Q: How does a small protein grip a site that combines an exposed strand edge, acidic side chains and a greasy helical patch? The target is a type II toxin-antitoxin system MqsR family toxin from Eubacteriales, and the binder is a 93-residue minibinder.

Target: MPNENAYRDSRENVEAHLERLRCALNSEHYELDILPAKKGESYTDPYSTFYTMLELGFDTEDIRDILLNLTAEDYIENMMDSRKSGGEDFRVFGISIAGREIYIKEKLRASAHVFCISFHFAKYRLKERPYQ

Starting binder: MEKEELIKELEEVLEYLDVPKEIEEKAKELLESIEFLSIENKLIRIKQLKRLAKAIKNSKKSKIRIIFTREELVKQKDMIIEKLIEVIKEKEQ

Computed backbone of the complex, before any changes:
């Protein structure tokens, strides 16, 4: 189902965001918050972030490492954060790990504070990556 | 030697999960009943579970935090325990 809050950003803006993301996660006093399951989502849901971490054998450091290595080729779309007008939008990425597509959705809350709202197996085929 | 290391890693996972002593002793009994055909894969997987359990235990004071309520924490711990039991019981192929 199409998401009306989704839109495409330029490659230049995606690359600038990724640079900010890397700077944030490499700062001395960074914070990274990971949401293990969205509201209403079961932790046993095979497409939740926590389930995905268990199946991949990932801890929280593995998620940070993946975020640090994202490229513009992995980018899918921006997604407006309807709960916080005036704040940063989310950015969505797709990668492949062990033959499975992974849906990643994150945003910067501050210069050294990252929020990863999704890091999970994709239930549906991921959208085309515009800069791959 | 490898069995002793496996038992040690199991104990550390269960400590991070704050499980009752009764459950810890049953898990150790189950592990000791397993034939030693190959435990290398089990050791790797239990160490992975240990890292995740540690991340959850230390989340409040860590730079990298898994966000949860108290109820959600219980569910997360239960899922790790279930996976740990699966790893212990899994037959090597």
């Amino acid at each position: 189902m199409p998401n009306e809050n989704a839109y495409r950003d330029s490659r230049e803006n995606v690359e600038a965001h990724l640079e900010r993301l890397r700077c944030a996660l490499n700062s001395e006093h960074y914070e990274l918050d990971i949401l293990p399951a969205k509201k209403g989502e079961s932790y046993t849901d095979p497409y939740s972030t926590f389930y995905t971490m268990l199946e991949l054998g990932f801890d929280t450091e593995d998620i940070r490492d993946i975020l640090l290595n994202l490229t513009a080729e992995d980018y899918i779309e921006n997604m407006m954060d309807s709960r916080k007008s005036g704040g940063e939008d989310f950015r969505v990425f797709g990668i492949s790990i062990a033959g499975r597509e992974i849906y990643i959705k994150e945003k910067l809350r501050a210069s050294a504070h990252v929020f990863c709202i999704s890091f999970h197996f994709a239930k549906y085929r991921l959208k085309e990556r515009p800069y791959q | 030697m490898e069995k002793e290391e496996l038992i040690k890693e199991l104990e550390e996972v269960l400590e991070y999960l704050d499980v009752p002593k009764e459950i810890e002793e049953k898990a150790k009994e189950l592990l000791e009943s397993i034939e030693f055909l190959s435990i290398e894969n089990k050791l790797i997987r239990i160490k992975q579970l240990k890292r995740l359990a540690k991340a959850i235990k230390n989340s409040k004071k860590s730079k990298i935090r898994i966000i949860f309520t108290r109820e959600e924490l219980v569910k997360q711990k239960d899922m790790i325990i279930e996976k740990l039991i699966e790893v212990i019981k899994e037959k090597e192929q």

A: In general, strand edges offer backbone hydrogen bonds, acids pair with positive charges, and greasy patches favor burial. Every structure and outcome here is computed, and none is measured. Each design is compared with the template, meaning the best binder so far.

Q: Should L52V+R65K go into the affinity-maturation round?

A: No, it is predicted to undermine binding severely. Binder Lys65 keeps the backbone hydrogen bonds to target Leu32 and Ile34 but loses arginine's salt bridges to Glu31 and Asp33. Binder Val52 still touches target Phe50 and Leu54. Arginine's broad charged group may span the two acids better, though either edit could be responsible.

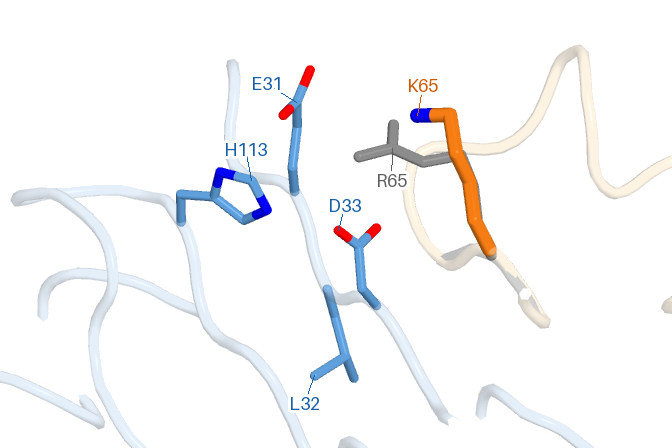
R65K near target Glu31 and Asp33, with the old side chain gray, the new one orange and target residues blue. The close-ups each come from a single predicted structure, whose polar contacts are dashed; the text goes by what most predictions agree on, which may be fewer bonds.

Q: How does I23V+I64V stack up against the template?

A: Behind it in predicted binding. Binder position 23 makes no lasting target contact either way. On the binder's strand, Val64 keeps target Tyr30, Leu32 and Thr60 but loses isoleucine's reach to Ile34, Glu61 and Arg64, making it the likelier cause.

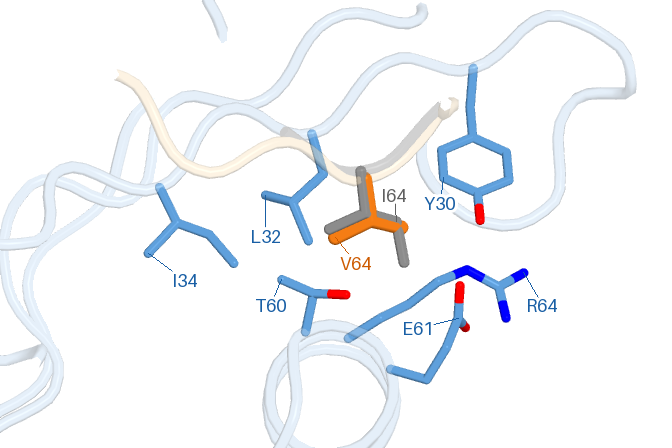
I64V among target Tyr30, Leu32, Ile34, Thr60, Glu61 and Arg64.

Q: Does Q48M+E72R strengthen binding?

A: No, predicted binding gets much weaker. In the template, Gln48 rests against target Gly57, and binder Glu72 hydrogen-bonds to target Tyr43. This design has no reliable placement on the target, so its new contacts are unknown and neither edit can be singled out.

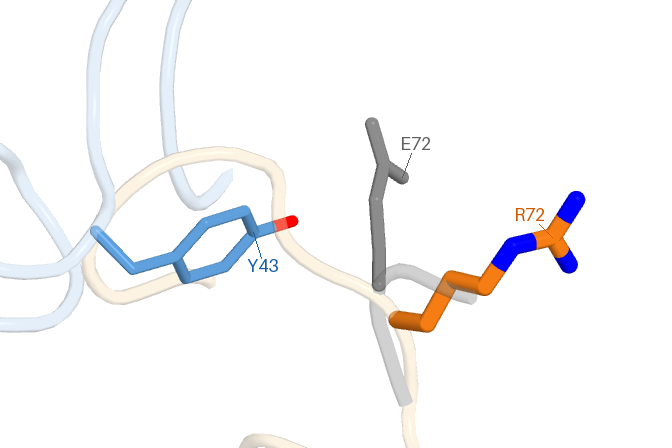
E72R laid onto the template's pose, near target Tyr43.

Q: What is the effect of Q48R+L49D on affinity?

A: Expected affinity drops sharply, and the binding arrangement becomes uncertain. The template's Gln48 meets target Gly57, while its Leu49 only grazes target Leu54. Aspartate may destabilize the binder's third helix, or arginine may fit poorly at the interface.

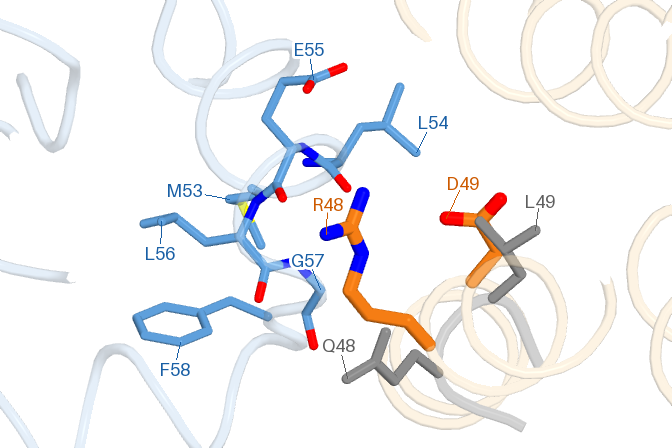
Q48R+L49D laid onto the template's pose, near target Leu54 and Gly57.

Q: Would swapping the template for Q76K+K83A improve our hit?

A: No, it is a large predicted setback. Binder Gln76 hydrogen-bonds to target Tyr43 and touches Phe50, whereas Lys76 holds no lasting contact. Binder Ala83 trades lysine's salt bridge with target Glu55 for contact with Phe50. Other contacts shift too, including a new bridge from binder Arg45 to target Glu55, apparently without compensating.

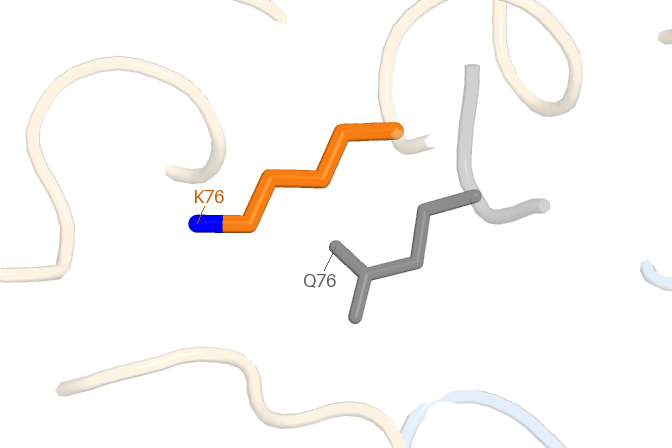
Q76K, with the old binder laid onto the new pose.

Q: Should I64L+R65E go forward?

A: No, it is expected to undermine binding badly, and no dependable complex emerges. The template's Ile64 nestles against the target while its Arg65 pairs with target Glu31 and Asp33. Glutamate would plausibly repel those acids, although leucine's different branching may also matter.

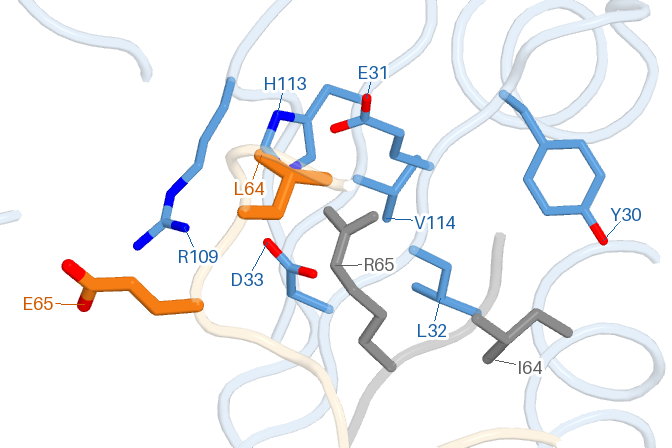
I64L+R65E laid onto the template's pose, near target Tyr30, Glu31, Leu32 and Asp33.

Q: How does L52A compare with the template?

A: Far behind in predicted binding. Binder Leu52 lies against target Phe50 and Leu54, and with alanine the binder has no trustworthy placement. A lone methyl group is probably too small to cover this hydrophobic patch.

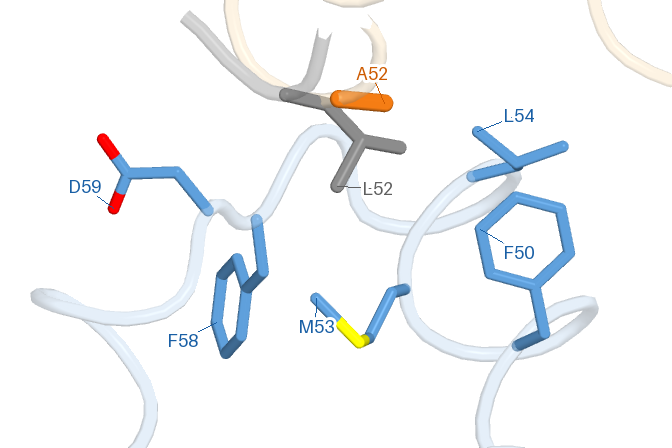
L52A near target Phe50, Met53 and Leu54.

Q: Does R65E+E72S make binding stronger?

A: No, modelled binding is much weaker, with the pose unresolved. The edits remove the binder arginine that bridges target Glu31 and Asp33 and the glutamate that bonds to target Tyr43. Charge repulsion again fits, but R65E is not isolated here either.

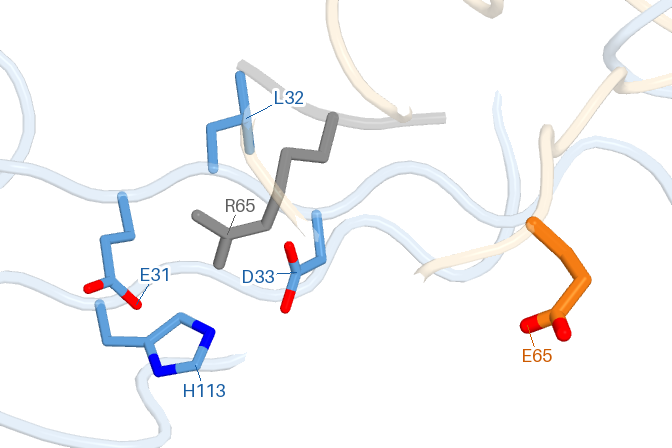
R65E laid onto the template's pose, near target Glu31 and Asp33.

Q: What does A55L+M79Y do to affinity?

A: Predicted affinity falls steeply. Binder Met79 touches target Tyr43, Thr44, Phe50, Tyr51 and Leu54, while Tyr79 has no stable partner. Binder position 55 moves from target Thr60 to Phe50 and Leu54, and binder Arg51 loses its bridge to target Asp59. The added bulk of either edit may force the binder to sit differently.

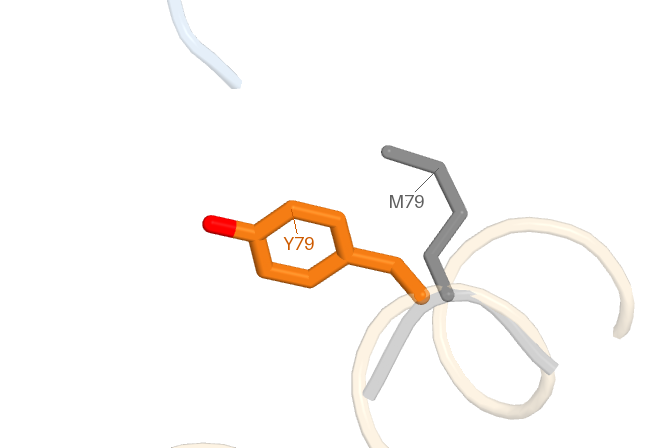
M79Y, with the old binder laid onto the new pose.

Q: Would switching to K42A improve our hit?

A: Yes, it is a predicted improvement and becomes the template. Neither lysine nor alanine at this position in the binder's third helix steadily touches the target, and binder Ala55 loses contact with target Thr60. The contacts don't explain the gain, though alanine's preference for helices might contribute.

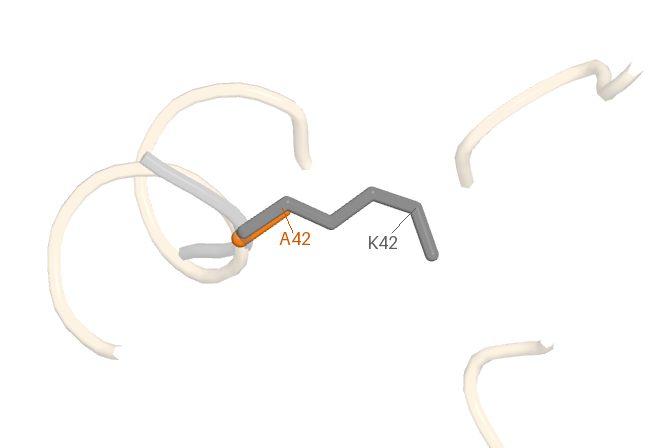
K42A, with no target residue close enough to draw.

Q: Does Q48G belong in the affinity-maturation round?

A: No, it is predicted to weaken binding greatly. Binder Gln48 sits against target Gly57, which the new glycine hardly reaches. Besides giving up that contact, glycine's flexibility may loosen the binder's helix.

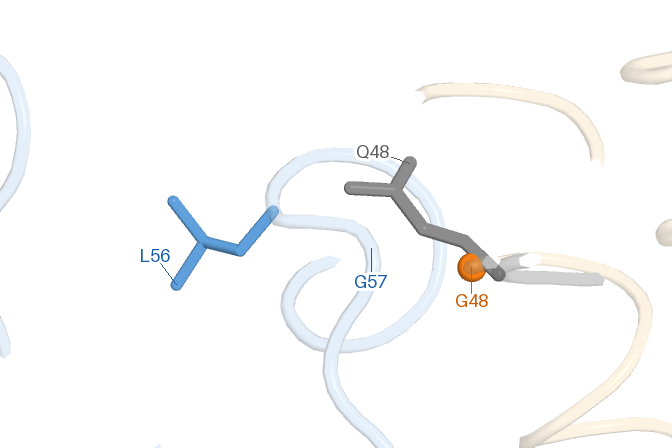
Q48G near target Leu56 and Gly57.

Q: Where does L52A+K63I stand against the template?

A: Far behind in expected binding, with no credible pose. Binder Lys63 touches target Tyr30 and hydrogen-bonds to the backbone of target Glu28, and binder Leu52 covers target Phe50 and Leu54. Since L52A alone is already costly, this says little about Ile63.

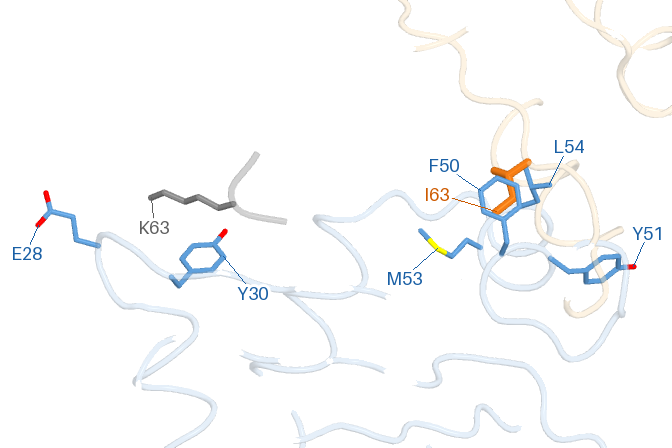
K63I laid onto the template's pose, with target Glu28 and Tyr30.

Q: Does R51K+M79K strengthen binding?

A: No, computed binding is far weaker, and the binder's placement is uncertain. Binder Arg51 bridges target Asp59 and Asp62, and lysine keeps its charge but changes its geometry. Binder Lys79 would bring a charge into methionine's largely aromatic surroundings. Either could account for the loss.

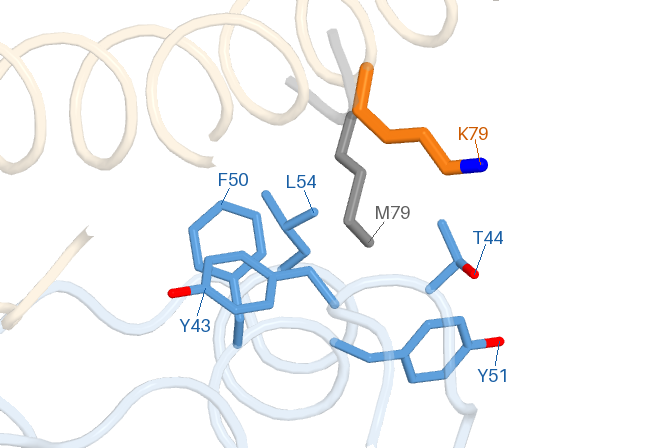
M79K among target Tyr43, Thr44, Phe50, Tyr51 and Leu54.

Q: How does K50R+K89E affect affinity?

A: Predicted affinity increases, and both edits join the template. These positions, in the binder's third and fourth helices, have no persistent target contact before or after. The contacts offer no explanation, and neither edit can take the credit alone.

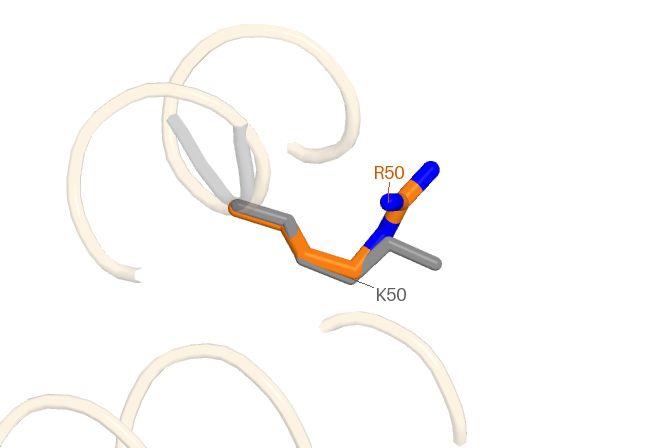
K50R, with no target residue close enough to draw.

Q: Would replacing the template with I64V improve our hit?

A: No, it is a major predicted setback. Binder Val64 again loses target Ile34, Glu61 and Arg64, and neighboring binder Arg65 and Ile67 lose some packing. With the edit now isolated, isoleucine's extra carbon appears to help seat this stretch of the binder.

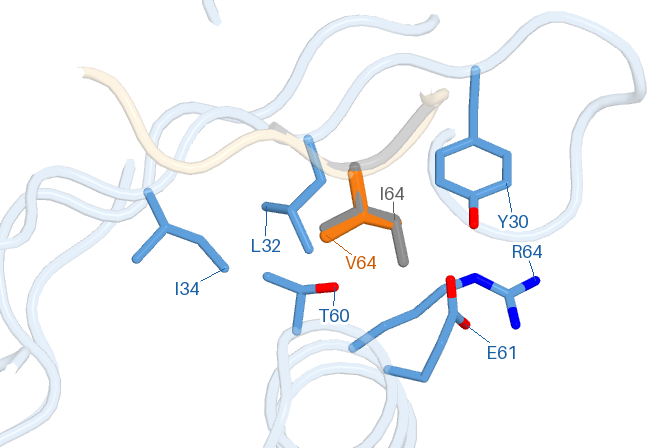
I64V among target Tyr30, Leu32, Ile34, Thr60, Glu61 and Arg64.

Q: Should M79A go into affinity maturation?

A: No, it is expected to reduce binding. Binder Ala79 keeps target Phe50 but loses Tyr43, Thr44, Tyr51 and Leu54, and binder Glu86 comes near the like-charged target Glu55. Methionine's long, flexible, uncharged side chain seems to suit this patch better.

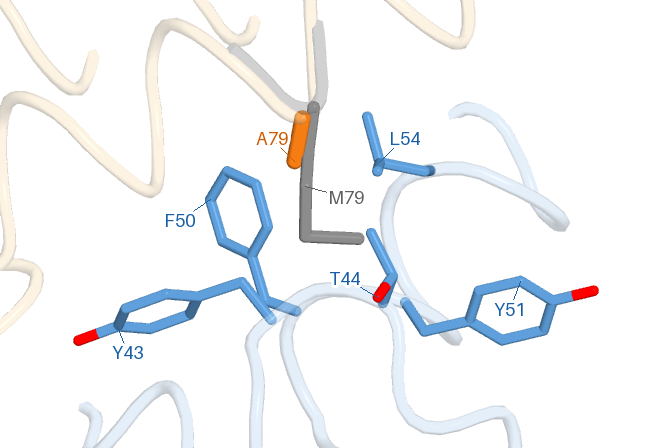
M79A among target Tyr43, Thr44, Phe50, Tyr51 and Leu54.

Q: Which design is best overall?

A: K42A+K50R+K89E, which is predicted to be far better than the start and has a confidently modelled interface.

Its sequence: MEKEELIKELEEVLEYLDVPKEIEEKAKELLESIEFLSIENALIRIKQLRRLAKAIKNSKKSKIRIIFTREELVKQKDMIIEKLIEVIEEKEQ

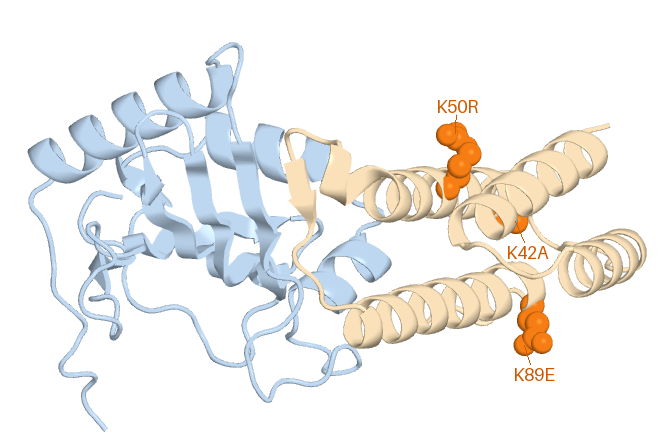
The final complex, with the target pale blue, the binder pale orange and side chains that differ from the start as orange spheres.

Q: What does this target want from a binder?

A: The predictions favor a binder strand whose backbone pairs with target Leu32 and Ile34. Along that stretch, binder Ile64, Ile66 and Ile67 supply branched hydrophobic packing, and Arg65 meets target Glu31 and Asp33.

They also favor nonpolar cover for the target's Phe50 and Leu54 patch, provided by binder Leu52, Ile56, Met79 and Ile80. Around it, binder Gln48 rests on target Gly57, binder Gln76 hydrogen-bonds to target Tyr43, and binder Glu72 touches that same tyrosine. Positive binder side chains meet the target's acids, Arg51 pairing with Asp59 and Asp62, and Lys83 with Glu55.

The clearest predicted penalties come from shrinking binder positions 48, 52, 64 or 79. An acid at 65, or a charge or bulky ring at 79, also looks unfavorable, though that evidence comes from paired edits. The predicted gains come from keeping the interface side chains and editing helix positions that do not steadily touch the target.